# Side-chain swaps at an antibody interface with acylphosphatase

The target, an acylphosphatase from Bacillota: MIRERLIISGNISEGGIRYFVQMKSSTLSLSGYVKRGLEGDIIVEAQGEKENIDKLKEKLKIGNGFFKVSEIKAEKIDIVSGEKFFAIK

The starting antibody Fv: VH: QVQLVQSGAEVKKPGSSVKVSCKASGYTFTDLLIHWVRQAPGQGLEWMGEINPEDGVTDYNQRFKGRVTITADESTSTAYMELSSLRSEDTAVYYCARPYSEQSTYLAIWGQGTLVTVSS VL: DIVMTQTPLSLSVTPGQPASISCRSSQSLGPFEDGKVLHWYLQKPGQSPQLLIYEASNRASGVPDRFSGSGSGTDFTLKISRVEAEDVGVYYCMQSGFYTYTFGQGTKLEIK

Folding the sequences together gives this model.
Amino acid sequence: MIRERLIISGNISEGGIRYFVQMKSSTLSLSGYVKRGLEGDIIVEAQGEKENIDKLKEKLKIGNGFFKVSEIKAEKIDIVSGEKFFAIK
Amino acid sequence: QVQLVQSGAEVKKPGSSVKVSCKASGYTFTDLLIHWVRQAPGQGLEWMGEINPEDGVTDYNQRFKGRVTITADESTSTAYMELSSLRSEDTAVYYCARPYSEQSTYLAIWGQGTLVTVSS
Amino acid sequence: DIVMTQTPLSLSVTPGQPASISCRSSQSLGPFEDGKVLHWYLQKPGQSPQLLIYEASNRASGVPDRFSGSGSGTDFTLKISRVEAEDVGVYYCMQSGFYTYTFGQGTKLEIK
Repeated sequence: MIRERLIISGNISEGGIRYFVQMKSSTLSLSGYVKRGLEGDIIVEAQGEKENIDKLKEKLKIGNGFFKVSEIKAEKIDIVSGEKFFAIK
Repeated sequence: QVQLVQSGAEVKKPGSSVKVSCKASGYTFTDLLIHWVRQAPGQGLEWMGEINPEDGVTDYNQRFKGRVTITADESTSTAYMELSSLRSEDTAVYYCARPYSEQSTYLAIWGQGTLVTVSS
Repeated sequence: DIVMTQTPLSLSVTPGQPASISCRSSQSLGPFEDGKVLHWYLQKPGQSPQLLIYEASNRASGVPDRFSGSGSGTDFTLKISRVEAEDVGVYYCMQSGFYTYTFGQGTKLEIK
């Protein structure tokens, strides 16, 4: 059980990526949230098994045909106790 | 009970601006996005944009490029939509709405609507 | 933007008869999760829109079981098994997925 913050950049200004992240993260049994950052980047905090966070990153690189990720910066951060769901903000 | 209560009807001249308020109650205001949707007389619904009240980050329908500004005031649990450079085709009822939960994108709770009339 | 096209734009229905409304998106809404971003609203005369069906097939709280939704990909359907007088209003589909949220043009339901 770990938690990572992901800073996602690329051609991601359209409204599909937050929903994509929420859906994939829920399927991967991850808790956390996705939101748009002040600079237009996408911010994700994902908590769960490291293997599943890595799978989320791979799914983001593949995309859904509408957005294109160019970079994911990842940083390990402290666990949030009692978090059950993946929110879209 | 959860409510979104909007400011009253407005009559505006072309070229001016309007600012509509949406006061939230019955839940933690910063937990959920606030959306704005408008409806011209006899017409359908048009999504204008959204705000995350926690950090003030917005996302706008590009149709309103540069004319719409959505803000939120956490201390009063109130969101605002300002539309500038008004034209007669901006005559519409303006709604605020919120999703059901932090996990949903569908708009479950709607304000009562604010009629904005733009006429010379 | 994803364009949502509703048919018909107007229905006139005898009470007790069924009604069916189609909503078609200009692109597939669920390349990975069908229907999760397609919703239906009813706007009764003089009222705000109210959520009717969420995620293609789930009835919102308080919505009678005569309303049902189905569909996937680009084609979605709202059905009313037996229309009642209180069902009068304009029905809108909406997508909340990939692009700016967009609504269908609306379908006005009237009683004959």

The site ran from a glycine-rich loop around target Glu14 and Gly16 into a helix bearing Arg18, Tyr19 and Met23. The heavy chain (HC) faced a basic patch made of target Arg18, Lys35, Arg36 and the C-terminal Lys89. The light chain (LC) covered a more hydrophobic surface, including target Tyr19, Met23 and the loop residue Phe66.

Antibody residues carry an HC or LC label, and numbering is sequential along each chain. All structures and effects described here came from computational prediction, and binding was never measured. Each variant was made from the best design so far and compared with it.

## CDR-H2 and the basic patch

HC E50W was predicted to diminish binding severely. HC Glu50 had formed a salt bridge with target Arg18, and with tryptophan there the complex could not be modelled reliably. Losing the charge and adding a bulky ring may both have mattered, but there were no trustworthy new contacts to inspect.

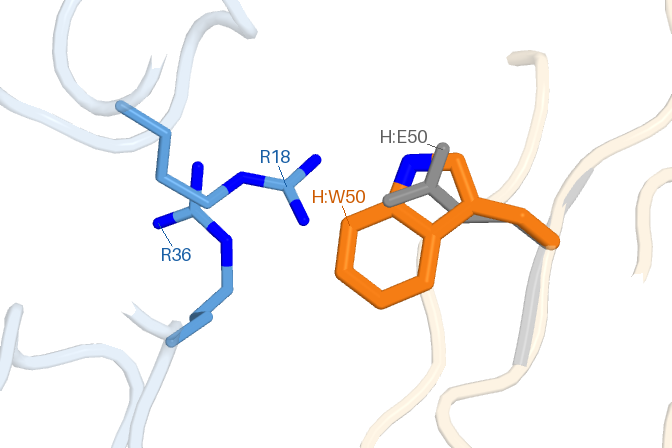
HC E50W laid onto the earlier design's pose, with the old side chain gray, the new one orange, and target Arg18 and Arg36 blue. These views use one predicted model apiece and draw its polar contacts as dashes; the text follows the consensus of the predictions, so the two can differ.

With HC V57L, predicted affinity decreased. Valine had rested against target Arg36 and Leu38, whereas leucine kept only Leu38. HC Leu33 and HC Glu54 also lost their contacts with target Lys89, suggesting that the longer side chain shifted the local fit.

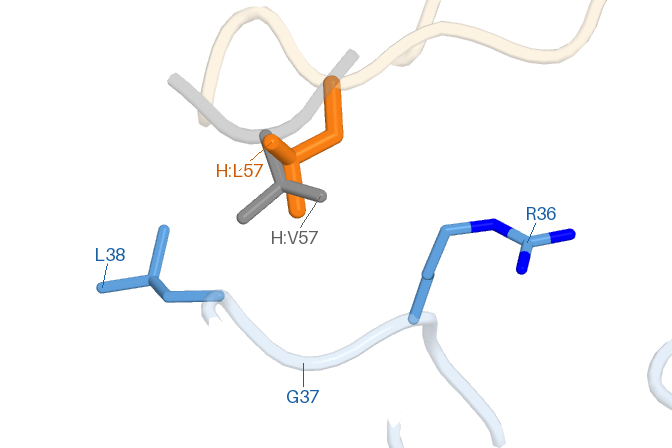
HC V57L beside target Arg36, Gly37 and Leu38.

HC V57E had a strongly negative predicted effect. An acid might seem a natural partner for target Arg36, but no dependable arrangement of the complex emerged. Valine's role had been packing, which a flexible, charged side chain probably could not reproduce. The starting design remained the best so far.

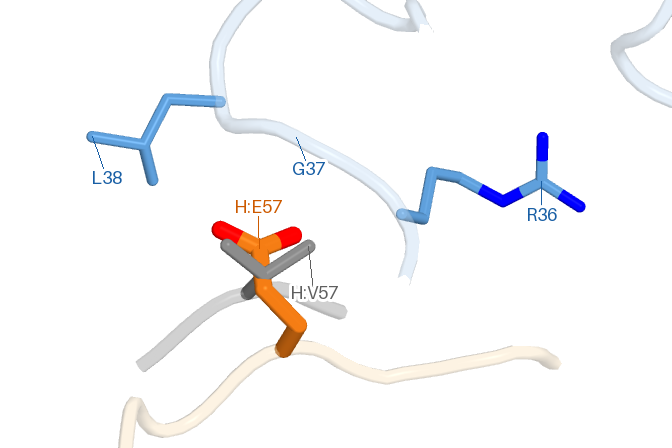
HC V57E near target Arg36, Gly37 and Leu38.

## The light chain at the Glu14 loop and the helix

Predicted affinity increased with LC T100K. Threonine at this CDR-L3 position had made no consistent contact with the target, while lysine formed a salt bridge with target Glu14. Its length and positive charge apparently suited an acid that threonine could not reach. The swap was carried forward.

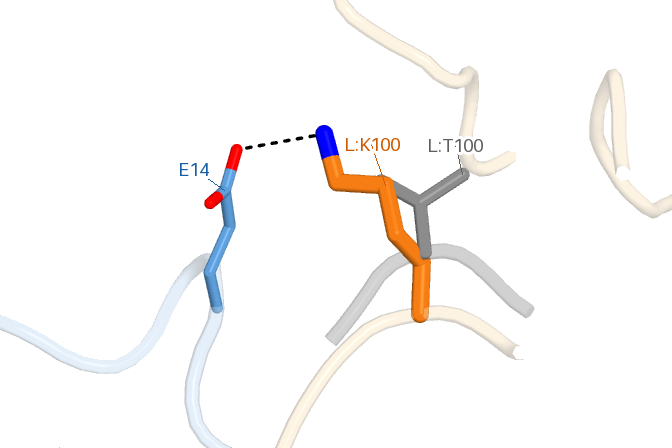
LC T100K and target Glu14.

LC K36I, in CDR-L1, was expected to hurt binding greatly. Lysine had lain against target Met23, with its backbone hydrogen-bonded to target Tyr19; isoleucine held neither contact. LC Phe32 also left Tyr19 and LC Glu33 left Met23. New packing by LC Ile2 on target Phe66 and LC Asp34 on Met23 evidently did not compensate for what looked like a rearranged loop.

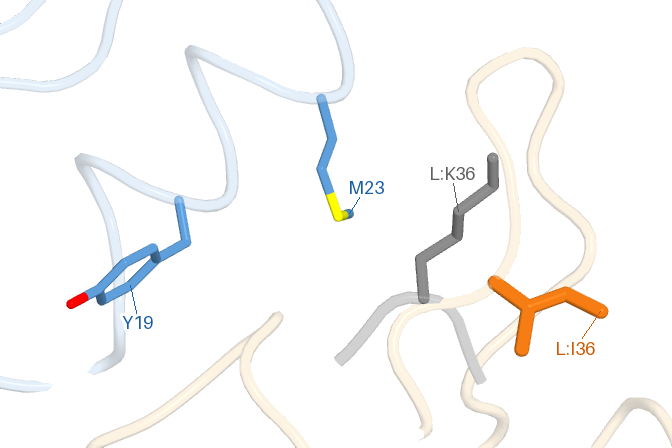
LC K36I beside target Tyr19 and Met23.

## Packing around CDR-H2 and CDR-H3

For HC V57M, predicted affinity was lower. Like leucine, methionine stayed against target Leu38 but gave up Arg36. Hydrophobicity alone thus seemed insufficient, and the three swaps at this position pointed to a preference for valine's compact, branched shape.

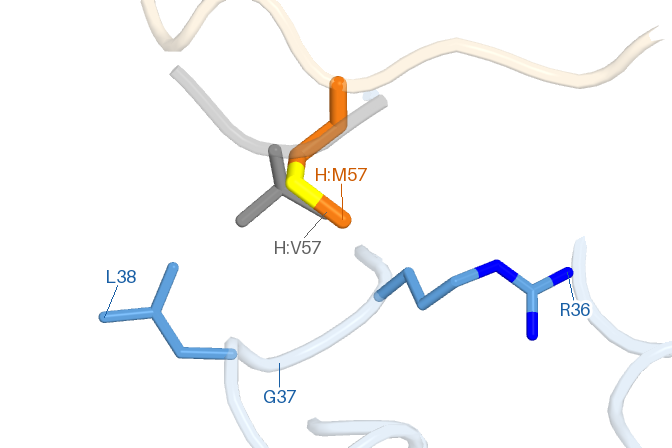
HC V57M with target Arg36, Gly37 and Leu38.

The predicted effect of HC S104G, in CDR-H3, was negative. Serine and glycine both only grazed target Ile88, so the differences lay elsewhere. HC Thr105 lost target Ile88, LC Glu33 lost Met23 and LC Val37 lost Tyr19, although LC Tyr101 gained packing on Tyr19. Glycine allows more backbone freedom and may have loosened a loop that supported its neighbours.

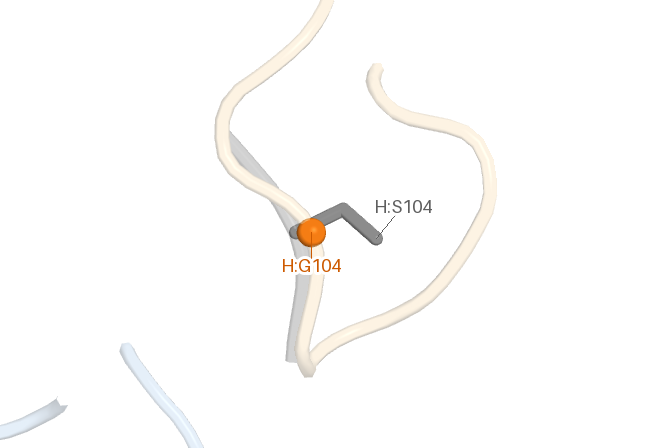
HC S104G, with no target residue close enough to be drawn.

## Light-chain contacts with Tyr19 and Phe66

LC V37S was predicted to diminish binding. This CDR-L1 valine had packed against target Tyr19, whereas serine merely brushed Met23. A small polar group was probably a poor substitute for nonpolar surface beside an aromatic ring.

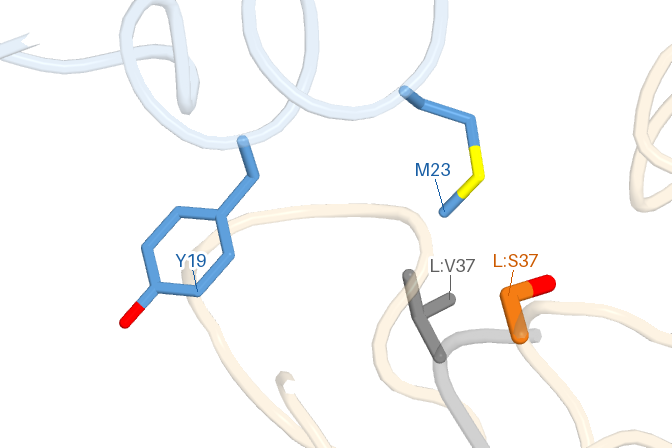
LC V37S near target Tyr19 and Met23.

Predicted affinity decreased with LC F98S in CDR-L3. Phenylalanine had packed against target Phe66 and shared a main-chain hydrogen bond with Gly16; serine kept only a glancing contact with Gly16. LC Phe32 lost target Tyr19, while LC Glu33 gained a salt bridge to target Lys24. Serine has the same backbone groups as phenylalanine, so the missing hydrogen bond suggested that the loop had moved.

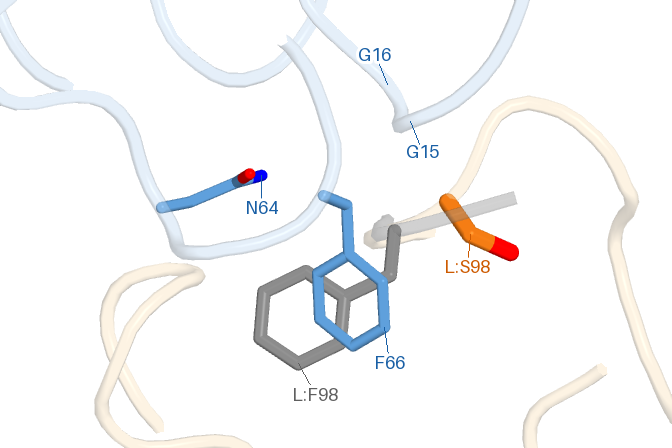
LC F98S with target Gly15, Gly16, Asn64 and Phe66.

## Around the arginines and Tyr19

HC D59Y, in CDR-H2, was predicted to boost binding. Aspartate had formed salt bridges with target Arg18 and Arg36. Tyrosine instead packed against target Ser13 and Arg36 and hydrogen-bonded to the Ser13 backbone. Meanwhile HC Glu50 picked up a salt bridge to Arg36, so the ring may have added a close fit while another acid covered the charge. This variant, which also held LC T100K, became the best design so far.

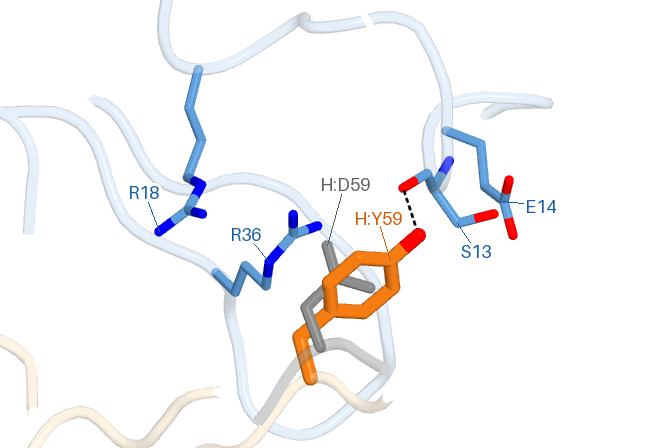
HC D59Y among target Ser13, Glu14, Arg18 and Arg36.

With LC K36M, predicted affinity was much lower. In this background lysine had packed against target Tyr19, but methionine only skimmed Tyr19 and Met23. LC Phe32 lost target Gly16, LC Glu33 lost Met23, and HC Glu50 lost its bridge to Arg36. Neither a branched nor a flexible hydrophobic residue had replaced lysine well, hinting that its charged tip helped organize CDR-L1, though it had shown no salt bridge to the target.

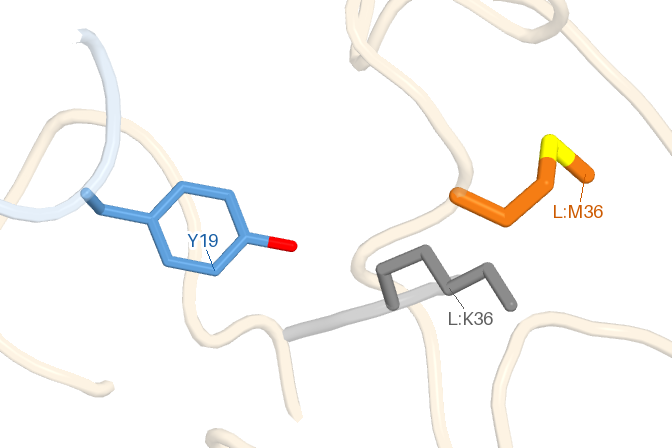
LC K36M beside target Tyr19.

HC Y59E decreased predicted affinity sharply. Glutamate restored salt bridges to target Arg18 and Arg36 but surrendered the Ser13 contacts. HC Glu50 lost Arg36 and LC Phe32 lost target Gly16 and Tyr19, despite new hydrogen bonds elsewhere. Both acids had now fared worse than tyrosine here, suggesting that ring packing and a bond to the target backbone were worth more than extra charge pairing.

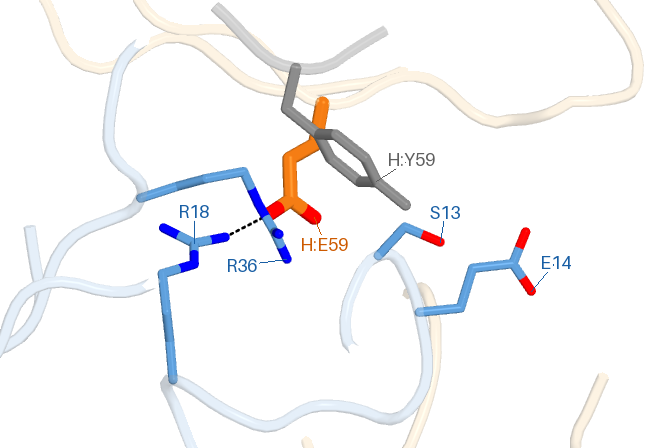
HC Y59E among target Ser13, Glu14, Arg18 and Arg36.

## The heavy chain at the target's C-terminus

The predicted effect of HC N52W, in CDR-H2, was strongly negative. Asparagine had made only faint contact with target Lys35 and Lys89. Tryptophan packed against Lys89, but HC Glu50 lost its bridge to target Arg36, and LC Phe32 came away from Gly16 and Tyr19. Accommodating the large ring may have displaced the target relative to both chains.

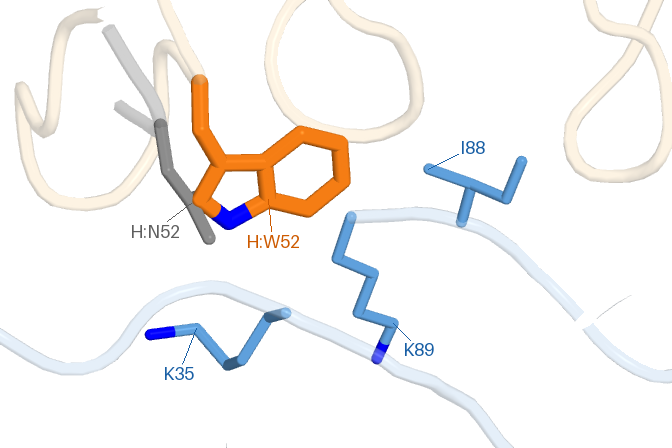
HC N52W near target Lys35, Ile88 and Lys89.

HC L33Y, in CDR-H1, was expected to hurt binding badly. Leucine had simply packed against target Lys89. Tyrosine packed against both Arg18 and Lys89 and hydrogen-bonded to Arg18 and the Lys89 backbone, with further contacts appearing elsewhere. The bridge from HC Glu50 to target Arg36 was again lost, but otherwise the contacts did little to explain so large a drop.

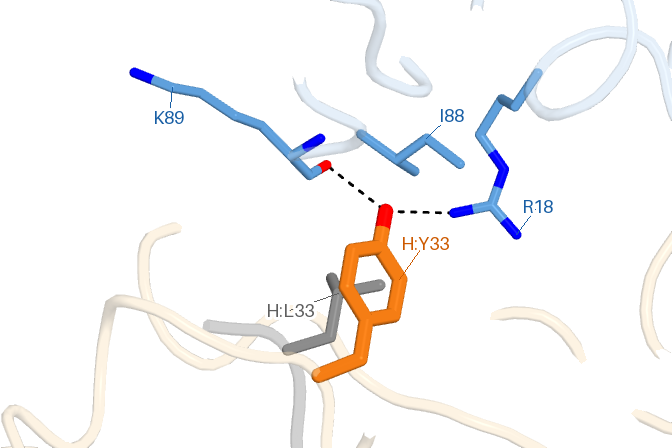
HC L33Y with target Arg18, Ile88 and Lys89.

## CDR-L1 and CDR-L3 along the helix and glycine-rich loop

LC E33Y left predicted affinity about the same. Glutamate had rested on target Met23; tyrosine kept that contact, added Tyr19 and hydrogen-bonded to Asn64. However, neighbouring LC Phe32 lost target Gly16 and Tyr19, so one ring seemed to gain at the other's expense. The swap was not kept.

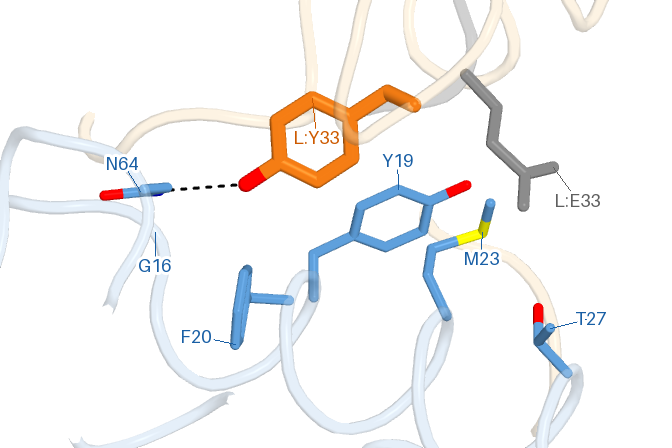
LC E33Y near target Tyr19, Phe20, Met23 and Asn64.

For LC F98W, the predicted effect was neutral. Tryptophan retained phenylalanine's packing on target Phe66 and also reached Gly15, while HC Thr105 lost target Tyr19. There appeared to be room for a larger ring but no net reward, and phenylalanine stayed.

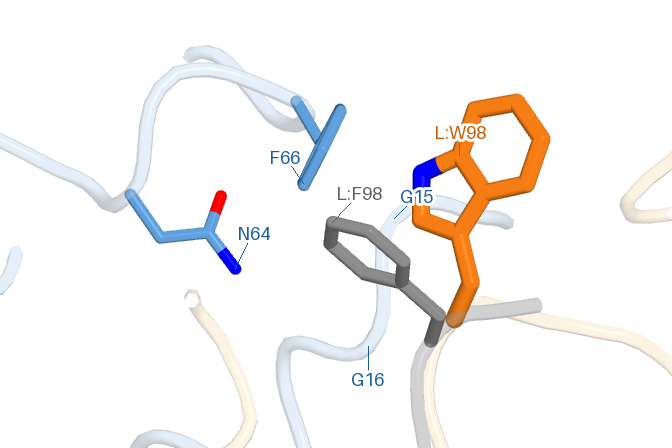
LC F98W with target Gly15, Gly16, Asn64 and Phe66.

LC Y99D increased predicted affinity greatly. Tyrosine had packed against target Glu14. Aspartate contacted Ser13 and Glu14, hydrogen-bonded to the backbone of Gly15 and Gly16, and formed a salt bridge with target Arg36. Glycine-rich loops often cradle anions with their backbone NH groups, which probably made this a good site for a short carboxylate. Elsewhere, LC Phe32 gained target Phe66 and HC Thr105 lost Tyr19. The swap joined the best design so far.

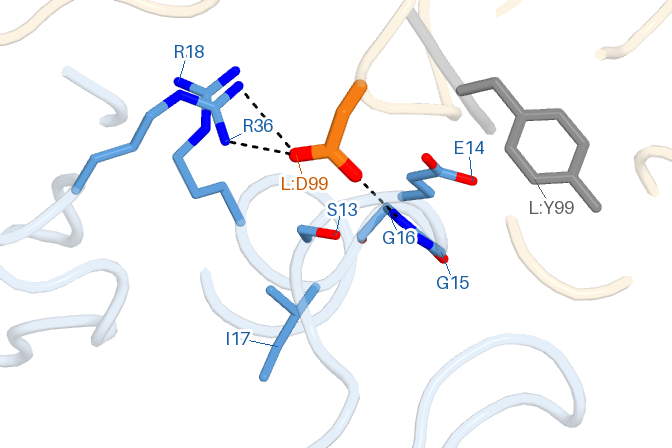
LC Y99D beside target Ser13 through Arg18 and Arg36.

With LC F98T, predicted affinity was essentially unchanged. Phenylalanine had packed against target Gly15 and Phe66, whereas threonine only grazed Glu14 and Gly16. Among other gains and losses, LC Ile2 took up Phe66, LC Pro31 reached target Asn64, and LC Asp99 lost Ser13. Unlike the earlier serine, threonine arrived with LC Asp99 already anchoring the loop, which may have made the ring dispensable, but side chain and background both differed. The swap was not carried forward.

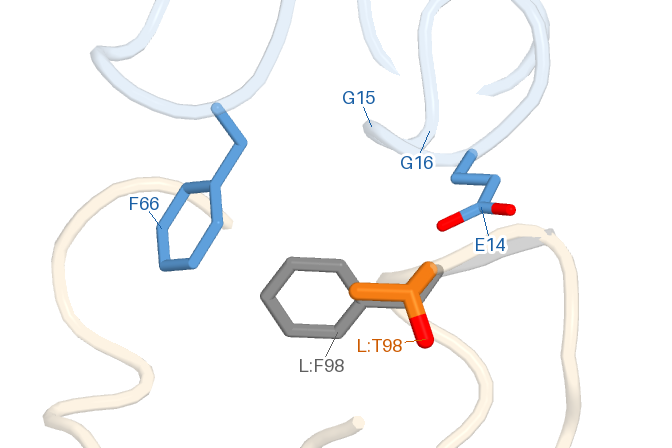
LC F98T near target Glu14, Gly15, Gly16 and Phe66.

## The whole interface

The best design overall combined HC D59Y with LC Y99D/T100K, and its predicted affinity was much higher than that of the start.

Its sequence: VH: QVQLVQSGAEVKKPGSSVKVSCKASGYTFTDLLIHWVRQAPGQGLEWMGEINPEDGVTYYNQRFKGRVTITADESTSTAYMELSSLRSEDTAVYYCARPYSEQSTYLAIWGQGTLVTVSS VL: DIVMTQTPLSLSVTPGQPASISCRSSQSLGPFEDGKVLHWYLQKPGQSPQLLIYEASNRASGVPDRFSGSGSGTDFTLKISRVEAEDVGVYYCMQSGFDKYTFGQGTKLEIK

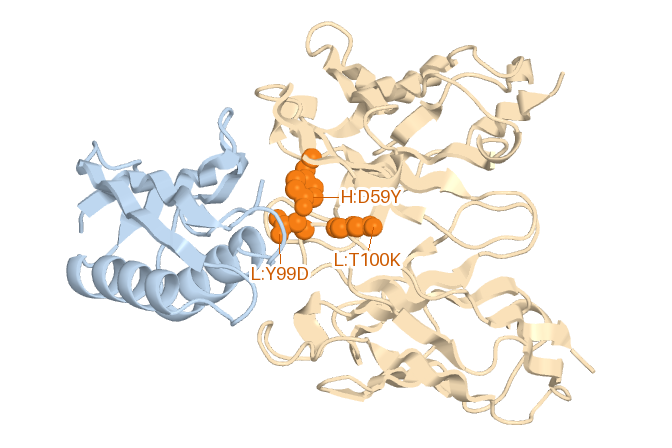
The final complex, with the target pale blue, the antibody pale orange, and the side chains of HC D59Y and LC Y99D/T100K as orange spheres.

The predictions favored a binder that engaged the target's Ser13 to Gly16 loop together with Arg36. That meant a short acid at LC 99 for the backbone and the arginine, and tyrosine rather than an acid at HC 59. Lysine was favored at LC 100, although its bridge to target Glu14 was no longer among the final model's steady contacts.

Across the basic patch, the favored design paired HC Glu50 with target Arg18 and Arg36, HC Glu54 with Lys89, and HC Asp55 with Lys35, though the last two acids were never varied. CDR-H3 lay along target Phe85 and Ile88, with serine preferred to glycine at HC 104. Modest nonpolar side chains suited HC 33, HC 57 and LC 37, while LC Phe32 covered target Tyr19 and Phe66. LC 33 and LC 98 allowed some latitude.

The predictions argued against large aromatics at HC 33, 50 and 52, longer side chains at HC 57, hydrophobic replacements for LC Lys36, and serine at LC 37 or LC 98. Above all, they favored new contacts that left the rest of the interface largely in place.